Designing a nanobody against a STAS/SEC14 domain-containing protein

The site on this gammaproteobacterial STAS/SEC14 domain-containing protein mixes two kinds of chemistry. A helix presents aromatic and small nonpolar side chains, while a neighbouring strand and loop interleave greasy, polar and charged groups. A binder has to cover the nonpolar surface without stranding polar groups that give up their water.

Target sequence: MQKRQTKAYQIQQIDQVLWVQVFGVSTLLGTEEYVRDFRTLVAPATAKPWAVVLDIRQWQPSPAQALELLKQNSVWAIANNLHHVELLLPTDELLTWQYLKATEVQKPAYLTRHIAEDEASARQFLQAAGYLKGAD

Starting nanobody: EVQLVESGGGVVQPGGSLRLSCVASRIDLSGVSVAWYRQTPGNQRDWLATIFPPGRIFYADSVKGRFTVSRDNAKNTVYLQMNSLRPEDTALYYCRDDEYLYWGQGTLVTVSS

All structures and binding outcomes here are computed by a prediction model, not measured. Numbering runs sequentially along each chain rather than by an antibody scheme. Each design modifies the incumbent, the best binder so far, and is compared with it.

The first design changes F to W at position 52, in CDR2, and predicted affinity is compromised. The binder's F52 rests against target T112 and F125, whereas the tryptophan variant has no reliable docked arrangement. The larger ring may not fit between strand and helix.

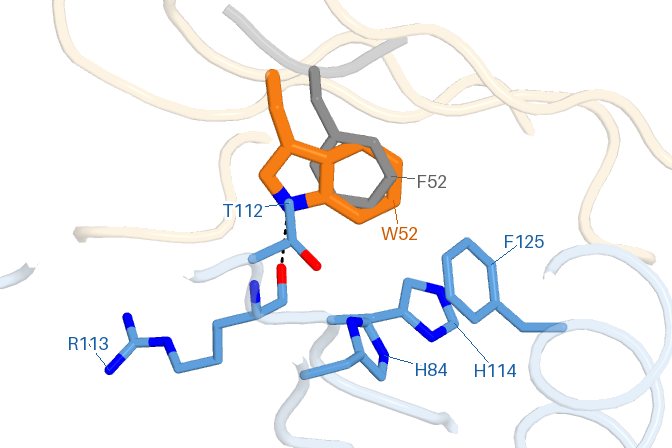
F to W at position 52 near target T112, H114 and F125, with the old side chain gray, the new one orange and target residues blue. Here and below, any dashes link polar atoms that lie close in one sampled model; a bond that most other predictions lack is treated as absent in the text.

With S to W at position 33, in CDR1, the binder's hold is expected to loosen. The serine only grazes target R113, and with tryptophan the model cannot place the binder with confidence. A lightly engaged residue need not have room to grow.

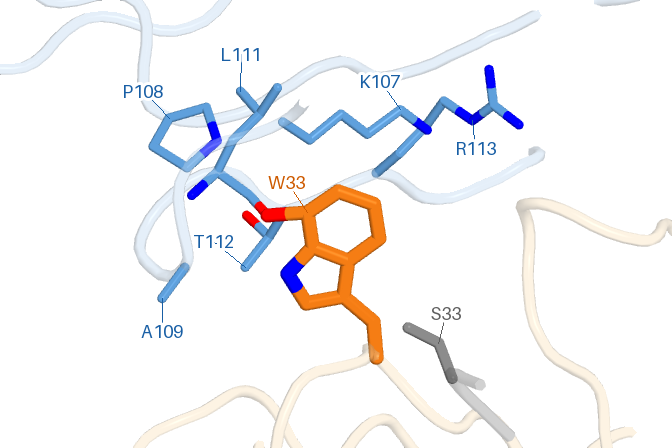
S to W at position 33, with target K107 through A109 and L111 through R113.

Changing F to Y at position 58, in CDR2, improves affinity in silico. The ring keeps its contacts with target F125 and A129 and now reaches A128 too. Tyrosine plausibly covers this helix more fully, since alanines let a flat ring lie close. Y58 joins the incumbent.

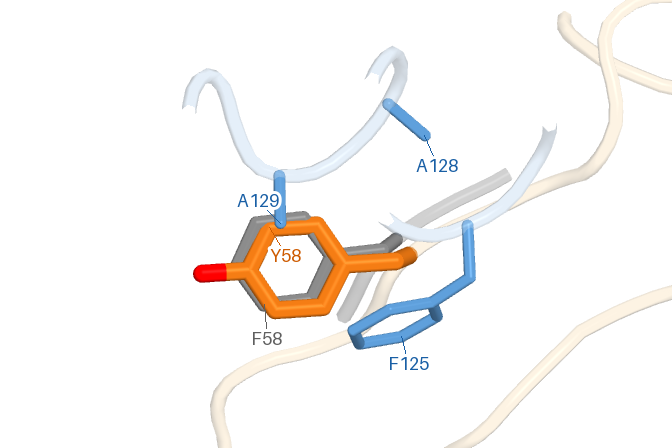
F to Y at position 58, with target F125, A128 and A129.

With F to E at position 52, predicted binding goes down sharply. In the incumbent, this phenylalanine lies against target T112, H114 and F125, but the variant yields no dependable complex. Trading a ring for a charge probably costs nonpolar contact that this version of the binder cannot make up.

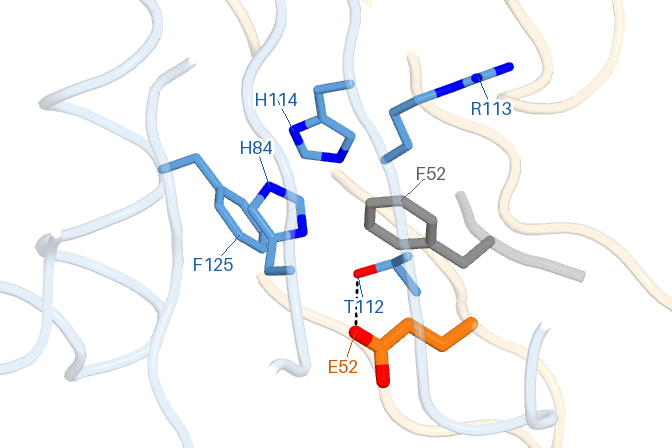
F to E at position 52, with target T112, H114 and F125.

The substitution R to Y at position 56, in CDR2, is about neutral for predicted binding. A hydrogen bond to the backbone of target Y110 gives way to ring contact with target T112, apparently an even exchange. The incumbent keeps R56.

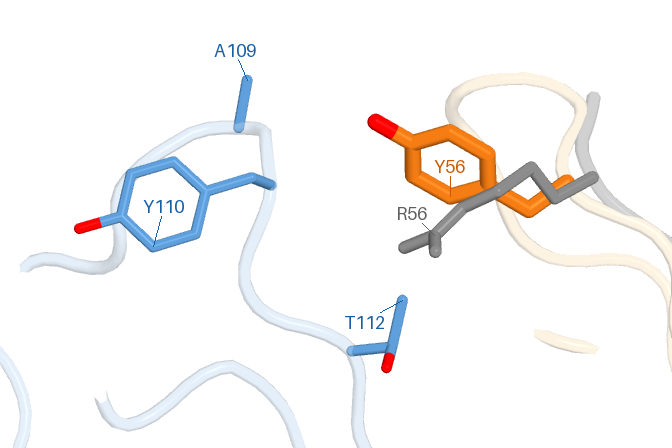
R to Y at position 56, with target A109, Y110 and T112.

Set against the incumbent, a design with S to Q at position 33 is predicted to bind more weakly. Serine's glancing contact with target R113 again gives way to an uncertain placement. Glutamine is polar and flexible, so its failure alongside tryptophan's suggests that size is the difficulty.

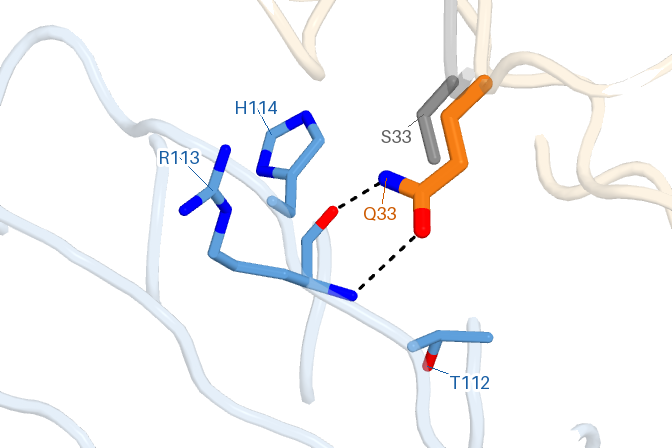
S to Q at position 33, with target T112, R113 and H114.

The next design pairs Y to W at position 58 with L to E at position 101, in CDR3, and predicted affinity is severely compromised. The tyrosine covers target F125, A128 and A129, and the leucine touches target L89 and I115. The variant has no trustworthy binding mode, and this design alone cannot apportion the blame.

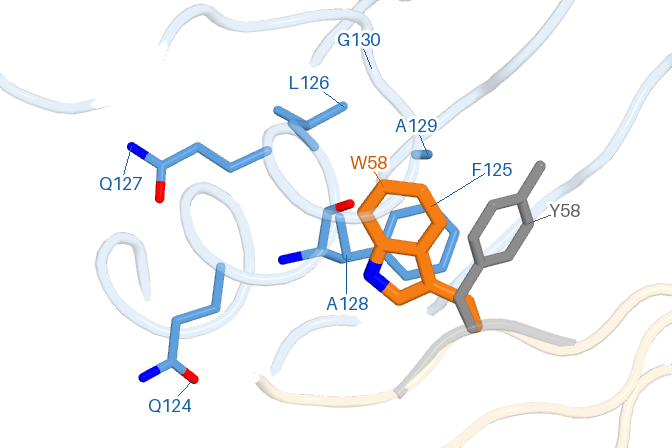
Y to W at position 58, overlaid on the earlier design's pose, with target Q124 through G130.

Provided L to E at position 101 comes alone, the binder's grip is expected to hold about steady. The glutamate makes no lasting target contact, and the binder's Y58 slips off target A128. Leucine's contacts thus seem dispensable, which implicates W58, alone or in combination, in the previous loss. The incumbent stays as it is.

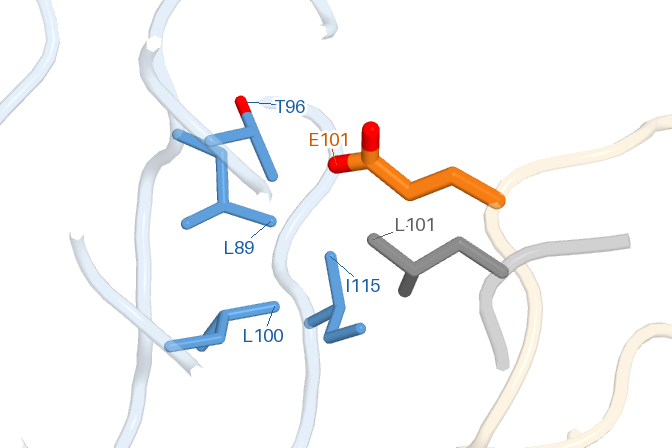
L to E at position 101, with target L89, T96, L100 and I115.

F to W at position 52 returns, now alongside Y58, and computed affinity declines steeply. Phenylalanine's contacts with target T112, H114 and F125 are replaced by no convincing arrangement. Tryptophan fares poorly in both backgrounds, consistent with crowding.

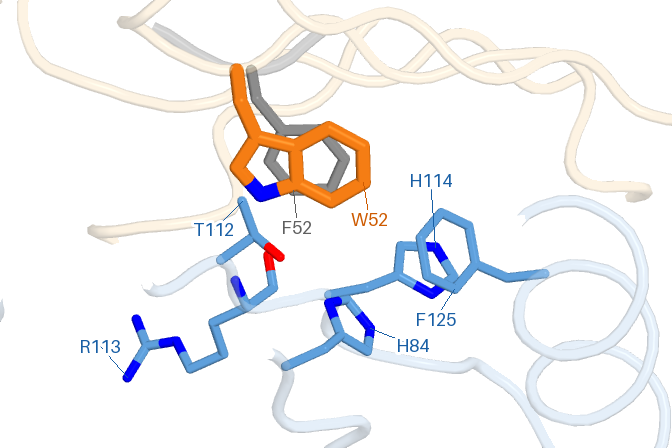
F to W at position 52, with target H84, T112 through H114, and F125.

With D to N at position 98, in CDR3, predicted binding goes up. The aspartate hydrogen bonds through its backbone to target R113, bonds to the backbone of target I115 and lies against that residue. Asparagine retains only the packing, so the contacts do not explain the gain. A neutral amide may simply be cheaper to bury than a carboxylate. N98 is carried forward.

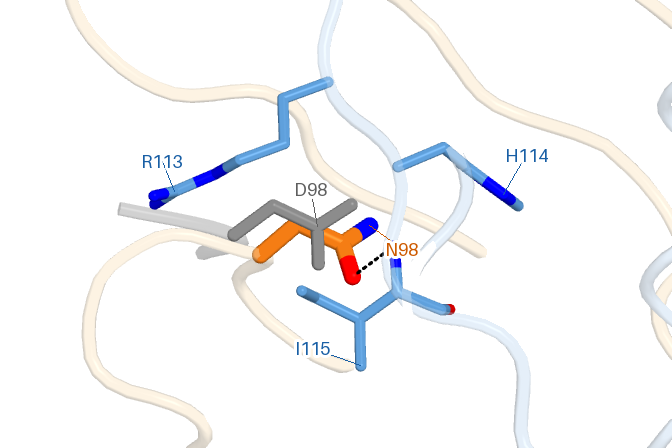
D to N at position 98, with target R113, H114 and I115.

Combining F to E at position 52 with E to N at position 99, in CDR3, is unfavorable for predicted binding. The binder's E52 keeps contact with target T112 and hydrogen bonds to target H114, as S33 now does. Binder T50 trades its hydrogen bond to H114 for contact with target F125, while N98 meets H114 and W47 leaves it. However, N99 merely brushes target R113 and I115, losing the salt bridge to R113, and binder R96 loses its salt bridge to target E117. These lost charge pairs may outweigh the new bonds.

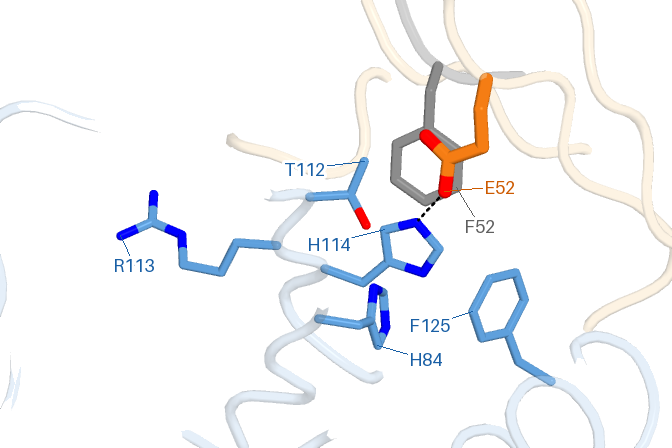
F to E at position 52, with target T112 through H114 and F125.

A design joining F to E at position 52 with L to A at position 101 is predicted to bind tighter than the incumbent. Binder E52 and S33 again hydrogen bond to target H114, which W47 and T50 release, and T50 moves against target F125. The alanine gives up target L89 but keeps I115, while binder R96 gains packing against target E117 with no salt bridge lost.

Both substitutions are kept, though neither can be credited alone. Glutamate at 52 appears to depend on its surroundings: unlike its first outing, this one includes N98 and A101, and unlike its second, it also retains E99.

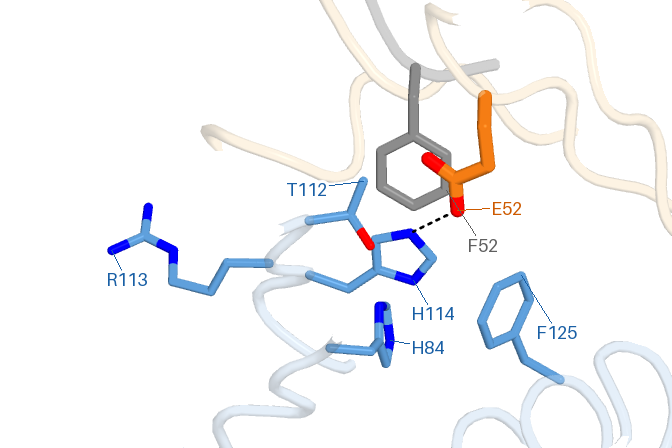
F to E at position 52, with target H84, T112 through H114, and F125.

With Y to D at position 100 and Y to R at position 102, both in CDR3, predicted affinity is improved. Position 100 only skims target I115 before and after, and position 102 has no persistent target contact either way. The contacts offer no explanation, though loop shape or overall electrostatics could contribute. The pair enters the incumbent together.

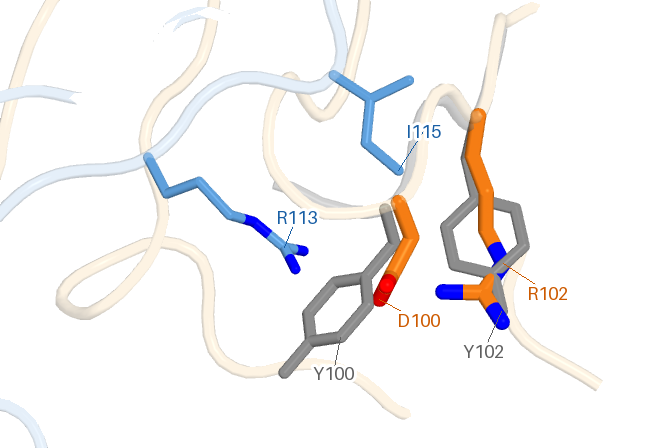
Y to D at position 100 and Y to R at position 102, with target R113 and I115.

Given N to D at position 98 and E to F at position 99, the binder's hold is expected to loosen greatly. In the incumbent, N98 lies against target H114 and pairs backbone to backbone with I115, while E99's backbone bonds to target R113. The variant does not dock reliably. Restoring the charge and adding a bulky ring may disturb this fit along the strand, but their shares cannot be separated.

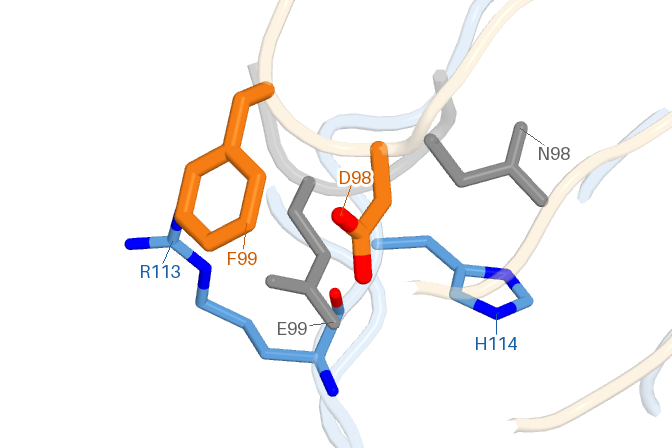
N to D at position 98 and E to F at position 99, overlaid on the earlier design's pose, with target R113 and H114.

With S to N at position 33, computed affinity falls far below the incumbent's. The serine hydrogen bonds to target H114, whereas asparagine only presses against it. Even a modestly larger polar group seems unable to adopt the bonding geometry, in keeping with the other enlargements here.

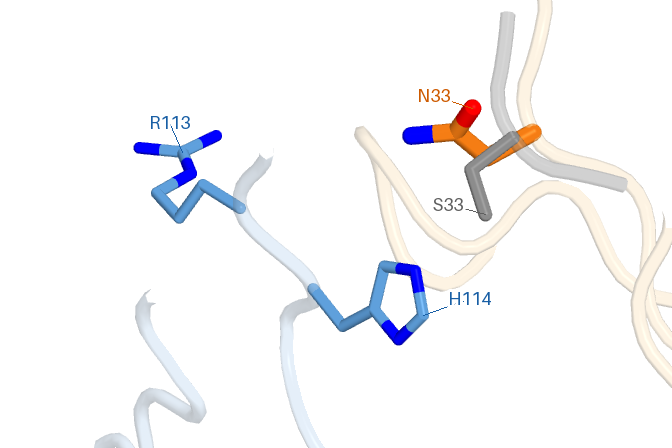
S to N at position 33, with target R113 and H114.

The best design overall carries E52, Y58, N98, D100, A101 and R102. It has a confidently modelled interface and is predicted to bind far better than the start.

Its sequence: EVQLVESGGGVVQPGGSLRLSCVASRIDLSGVSVAWYRQTPGNQRDWLATIEPPGRIYYADSVKGRFTVSRDNAKNTVYLQMNSLRPEDTALYYCRDNEDARWGQGTLVTVSS

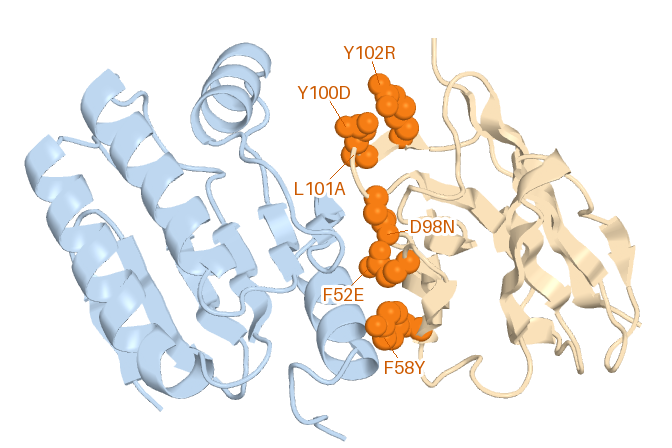
The whole final complex, with the target pale blue, the binder pale orange and side chains that differ from the start as orange spheres.

The predictions favor a binder that meets each part of the site on its own terms. On the target's helix, around F125, A128 and A129, they favor a cover of binder Y58, W47 and T50. At target H114, they favor hydrogen bonds from a small serine at 33 and a glutamate at 52, the latter only with suitable CDR3 residues.

Along the target's strand, from R113 to I115, the preferred CDR3 has neutral N98 and retains E99, both bonding through their backbones, with a small alanine sufficient at 101. Target E117 is met by the positive charge of binder R96 and the rings of Y37 and W103. D100 and R102 are favored as a pair, for reasons that remain unclear. The predictions argue against enlarging position 33, placing tryptophan at 52 or probably 58, installing E52 without that CDR3 context, and combining D98 with F99.